A binding site made mostly of helices lined with leucine, valine and aromatic side chains poses a problem of fit. Such a surface offers few hydrogen bonds, so a binder must cover it closely while accommodating the scattered charged groups. The target here was a DUF4267 domain-containing protein from Actinomycetes, and the binder was a 67-residue minibinder that met it with two helices. All structures and binding outcomes were computed, not measured, and may be mistaken.

Target sequence: MNRSEQQLTRLATAHGLFNLVGGLWPAVSVRAFELVFGRKTDRWLQRTTGGLLAGIGWAQLRASAEGDWRQARRIGAVAATTLLAIDLLYVPKGRIGKVYLADAACEAAWLAAWAVKTRNR

Starting binder: DDDDDDDDELLDLAYNMTKSRNTEFFKGVIEERNPGLDDETAEEIAEAPAKEMTDAGLKLVKKVLKR

Every substitution was in the binder. Each variant was built on the best design so far, called the reference, which was initially the starting binder.

## Variant 1: Asp6 and Val64

Asp6 to Arg accompanied Val64 to Leu. Asp6 had hydrogen-bonded to target Gln7, and Val64 had rested against target Trp58, Leu61 and Arg62. This variant was predicted to engage the target less tightly than the reference. Arg6 lay near the like charge of target Arg10, while Leu64 exchanged valine's partners for target Leu20. Repulsion or poorer packing could have been responsible.

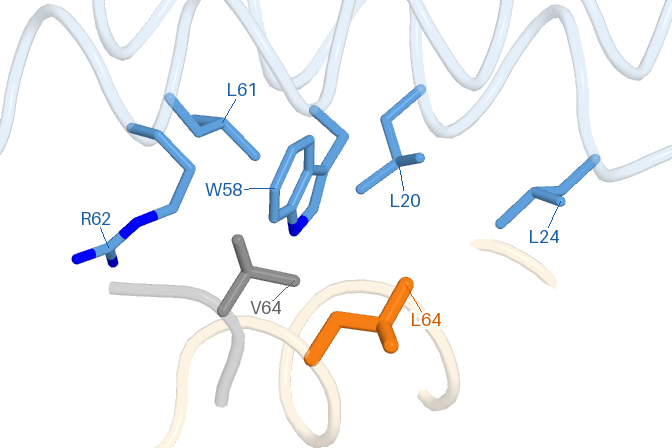
Val64 to Leu near target Leu20, Trp58, Leu61 and Arg62, with the old side chain gray, the new one orange and target residues blue. Throughout, dashed lines are the polar contacts of just the one model drawn; some don't hold up in repeat predictions, and the text doesn't count them.

## Variant 2: Thr18

Thr18 to Ala shortened a first-helix residue touching target Leu17 and Val21. Judged against the reference, it conferred essentially no change in predicted binding. Alanine retained only Val21, suggesting that threonine's hydroxyl and extra bulk contributed little.

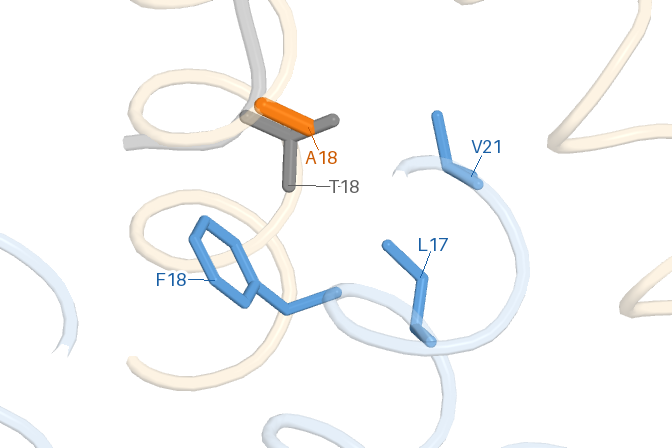
Thr18 to Ala beside target Leu17, Phe18 and Val21.

## Variant 3: Asp7, Asn22 and Arg67

Asp7 to Trp, Asn22 to Ala and Arg67 to Ile came together. Asp7 had formed a salt bridge with target Arg10; the others had grazed target Val21 and Arg62, respectively. Think of the trio as neutral for predicted binding. Trp7 lay against target Arg10 and Thr13, perhaps offsetting the lost charge pair, while Ala22 and Ile67 found no lasting partners.

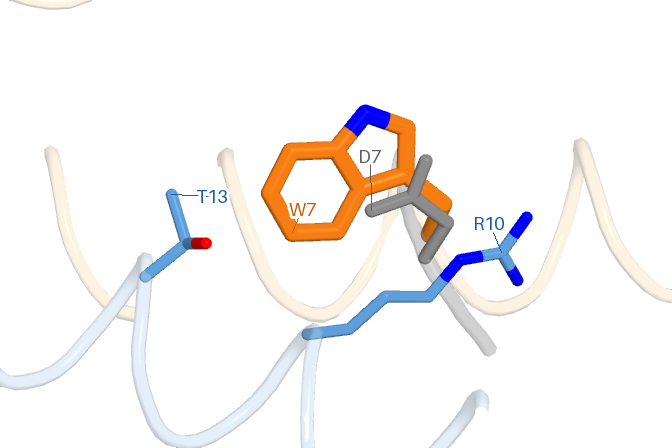
Asp7 to Trp beside target Arg10 and Thr13.

## Variant 4: Asp6, Glu32 and Met53

Asp6 to Asn and Glu32 to Arg altered the partners of target Gln7 and Arg95, while Met53 to Phe replaced a residue against target Trp25. The modelled binder held on about as tightly as the reference. Both polar links disappeared, but Arg32 reached target Leu35, and Phe53 covered target Val21 as well as Trp25. Gains and losses may have cancelled.

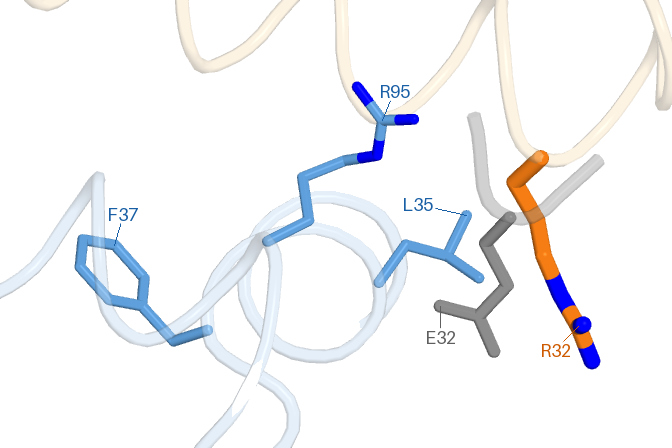
Glu32 to Arg near target Leu35, Phe37 and Arg95.

## Variant 5: Gly28 and Leu60

Gly28, scarcely touching target Arg95, and Leu60, nestled against target Leu20, underwent Gly28 to Lys and Leu60 to His. Against the reference, the pair diminished predicted binding. Lys28 only brushed target Val36, and His60 nearly lost Leu20. Both put polar groups beside nonpolar surface, a plausible cost.

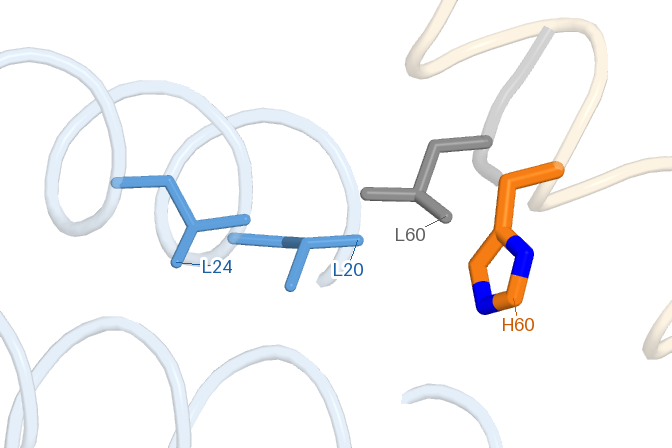
Leu60 to His beside target Leu20 and Leu24.

## Variant 6: Glu31, Glu32 and Val64

Glu31 to Asp, Glu32 to Ala and Val64 to Arg affected two neighbors of target Arg95 and the valine against target Trp58, Leu61 and Arg62. The set was a severe downgrade to predicted binding, leaving no reliable bound arrangement. Placing a positive charge among hydrophobic residues and beside Arg62 was a possible cause, though not tested alone.

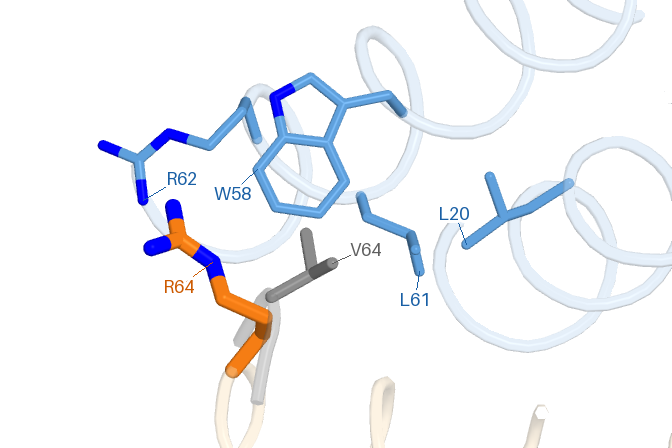
Val64 to Arg near target Leu20, Trp58, Leu61 and Arg62.

## Variant 7: Asp2 and Lys66

Asp2 to Glu and Lys66 to Arg conserved charge near the binder's ends. Asp2 had no regular partner, and Lys66 had skimmed target Arg62. The variant was expected to bind about as tightly as the reference. Neither new residue held a contact, so little was probably at stake.

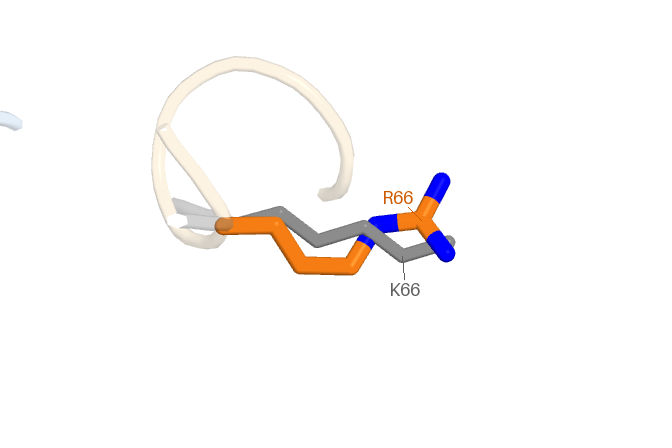
Lys66 to Arg, with no target residue near enough to draw.

## Variant 8: Thr18, Val64 and Arg67

Thr18 to Ala returned with Val64 to Ile and Arg67 to Gln. Thr18 had touched target Leu17 and Val21, Val64 had met target Trp58, Leu61 and Arg62, and Arg67 had grazed Arg62. Together they conferred improved predicted binding, and all three entered the reference.

Ile64 kept valine's partners and added target Leu20, while Gln67's backbone hydrogen-bonded to Arg62. Unlike leucine, isoleucine preserves valine's branching next to the backbone, which may have allowed extra reach with the same fit. Ala18 had been neutral alone, pointing toward the other two substitutions without separating them.

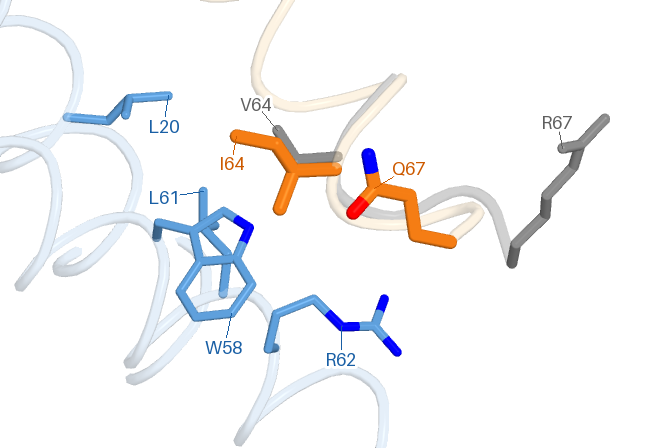
Val64 to Ile and Arg67 to Gln near target Leu20, Trp58, Leu61 and Arg62.

## Variant 9: Gln67

Gln67 to Tyr replaced the terminal residue bonded to target Arg62. Think of it as a downgrade to predicted binding. Tyrosine lost the hydrogen bond and made only glancing contact. Because that bond used the binder's backbone, the ring presumably acted indirectly, by repositioning the chain end.

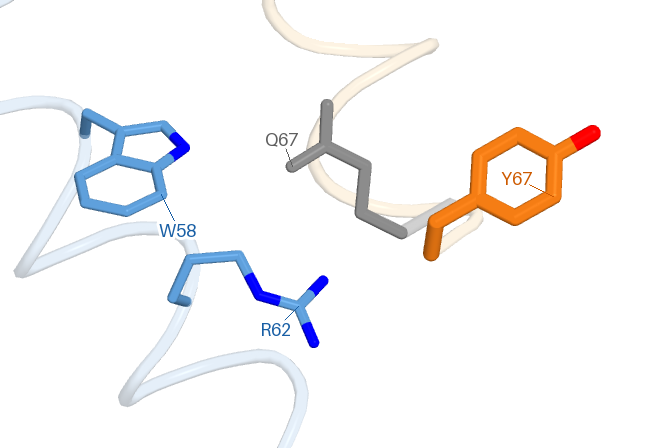
Gln67 to Tyr beside target Trp58 and Arg62.

## Variant 10: Ala14, Ala18 and Glu32

Ala14 to Ser, Ala18 to Val and Glu32 to Asp changed residues lying against target Ala14 and Trp110, against target Val21, and loosely beside target Leu35, respectively. The variant was predicted to bind about as tightly as the reference. Ser14 hydrogen-bonded to the backbone of target Ala14, Val18 added target Phe18, and Asp32 paired with target Arg31. However, binder Arg21 lost its salt bridge to target Asp103, possibly cancelling those gains.

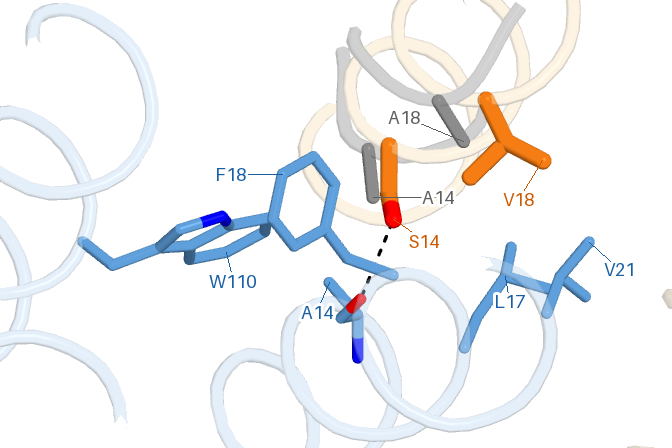
Ala14 to Ser and Ala18 to Val near target Ala14, Phe18, Val21 and Trp110.

## Variant 11: Arg21 and Met53

Arg21 to Ser came with Met53 to Ala. Arg21 had lain on target Phe18, hydrogen-bonded to its backbone and paired with target Asp103; Met53 had covered target Trp25 and Val28. Against the reference, predicted binding fell sharply, and no trustworthy complex emerged. Shortening both side chains probably removed support from both helices.

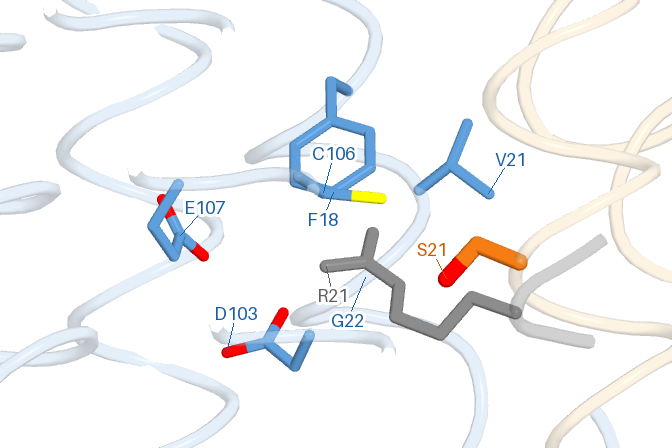
Arg21 to Ser near target Phe18, Asp103 and Glu107.

## Variant 12: Arg21, Phe25 and Arg33

Arg21 to Tyr, Phe25 to Val and Arg33 to Trp were combined. Arg21 had linked target Phe18 and Asp103, Phe25 had sat among target Trp25, Ala32, Phe33 and Phe37, and Arg33 had brushed target Leu35. This was a large predicted downgrade, with no dependable placement of the binder. Tyrosine lacks arginine's charge and valine cannot fill a phenyl ring's space, but the individual costs remained unknown.

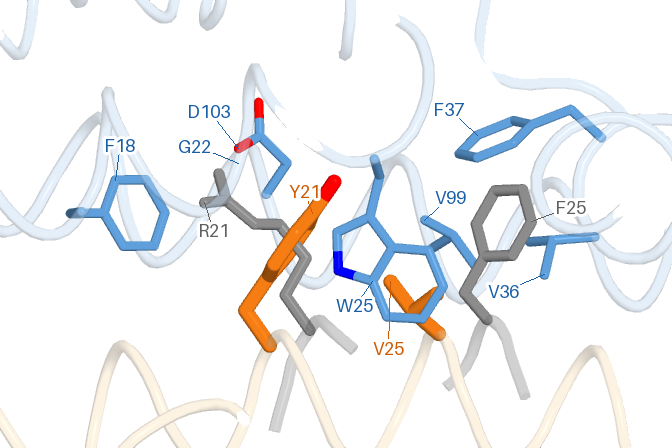
Arg21 to Tyr and Phe25 to Val near target Phe18, Trp25, Phe37 and Asp103.

## Variant 13: Gly28

Gly28 to Ile added a side chain where the binder had hardly reached target Val36 and Arg95. The binder bearing it was predicted to engage the target more tightly and became the reference. Ile28 pressed against target Val36, Arg95 and Ile96, and binder Phe25 gained target Val99. A branched hydrocarbon apparently filled space that glycine left empty and that lysine had failed to use.

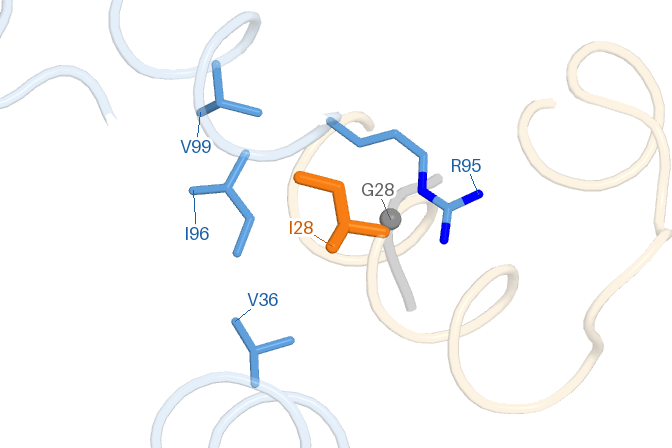
Gly28 to Ile among target Val36, Arg95, Ile96 and Val99.

## Variant 14: Leu11 and Val29

Leu11 to Ser and Val29 to Tyr replaced residues touching, respectively, target Thr13 and Ala14, and target Ala32, Leu35 and Val36. The pair conferred greatly diminished predicted binding. Ser11 lost contact, whereas Tyr29 kept valine's partners. Lost packing or a crowded ring might have contributed, but the contacts did not explain so large a drop.

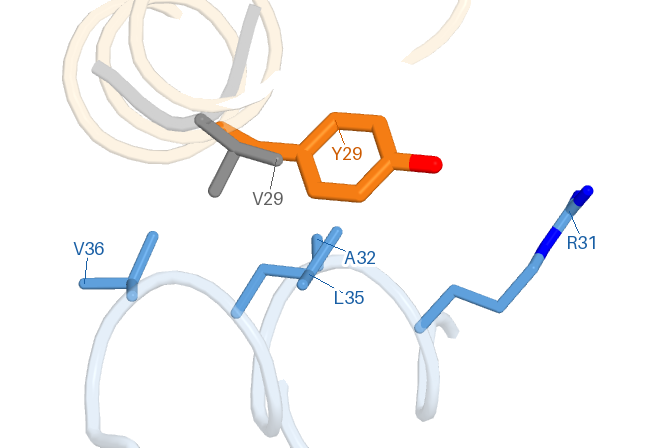
Val29 to Tyr near target Arg31, Ala32, Leu35 and Val36.

## Variant 15: Arg21

Arg21 to Lys preserved the charge of the residue bonded to target Phe18 and Asp103. Think of it as a downgrade to predicted binding. Lysine kept the Asp103 salt bridge and the Phe18 packing but lost the hydrogen bond to the Phe18 backbone. Arginine's flat guanidinium group, with several hydrogen-bond donors, evidently offered more than charge.

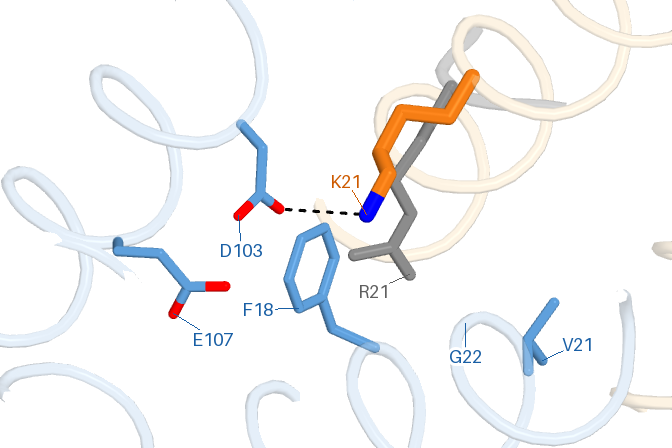
Arg21 to Lys near target Phe18, Asp103 and Glu107.

## Variant 16: Asp6 and Leu10

Asp6 to Leu changed a residue by then without a stable partner, while Leu10 to Ala trimmed one against target Leu11 and Ala14. This binder was predicted to engage the target more tightly, and both substitutions were kept.

The binder shifted, settling Ala10 against target Arg10, Thr13 and Ala14. Binder Glu9 gained a salt bridge to Arg10 and binder Leu13 reached target Ala14, although binder Leu11 lost its contacts. Less bulk may have let the helix reseat, but an indirect contribution from Leu6, which held no contact, could not be excluded.

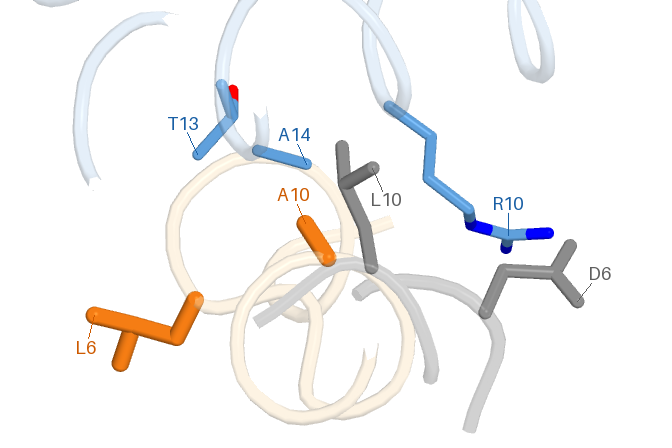
Leu10 to Ala and Asp6 to Leu near target Arg10, Thr13 and Ala14, with the old binder laid onto the new pose.

## What the target wants

Variant 16 was the best design overall, with a confidently modelled interface and far better predicted binding than the start. It carried Leu6, Ala10, Ala18, Ile28, Ile64 and Gln67.

Final binder: DDDDDLDDEALDLAYNMAKSRNTEFFKIVIEERNPGLDDETAEEIAEAPAKEMTDAGLKLVKKILKQ

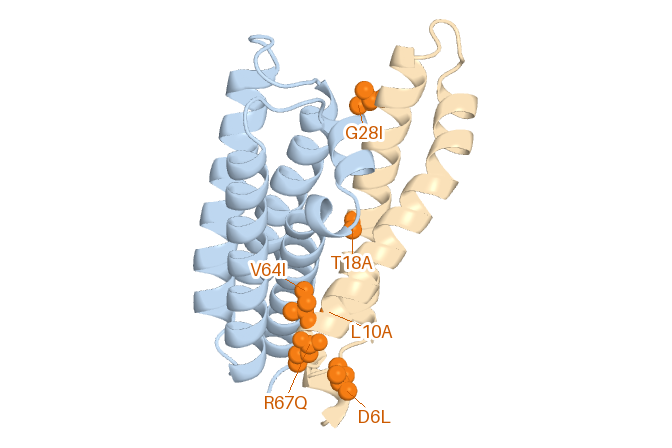
The final complex, with the target pale blue, the binder pale orange and side chains differing from the start as orange spheres.

The predictions favored a hydrophobic face with a few well-placed charges. On the first helix, binder Met17 covered target Phe18 and Trp110, while Phe25, Ile28 and Val29 spanned the patch from target Trp25 to Val99. Position 28 preferred a branched nonpolar side chain to glycine, and position 18 needed only alanine. On the second helix, Met53, Leu60, Val61 and Ile64 supplied hydrophobic cover from target Leu20 to Val28, with glutamine preferred to tyrosine at the chain end.

Among the charges, the predictions favored arginine at binder position 21, which ended up paired with target Asp103 and Glu107. The best design also set acidic Asp7 and Glu9 against target Arg10, with a small residue at binder position 10. They argued against replacing Arg21, even with lysine. More tentatively, since these substitutions came in groups, they discouraged positive charge at 6, 28 or 64, histidine at 60, leucine at 64, serine at 11, tyrosine at 29 and smaller side chains at 25 or 53.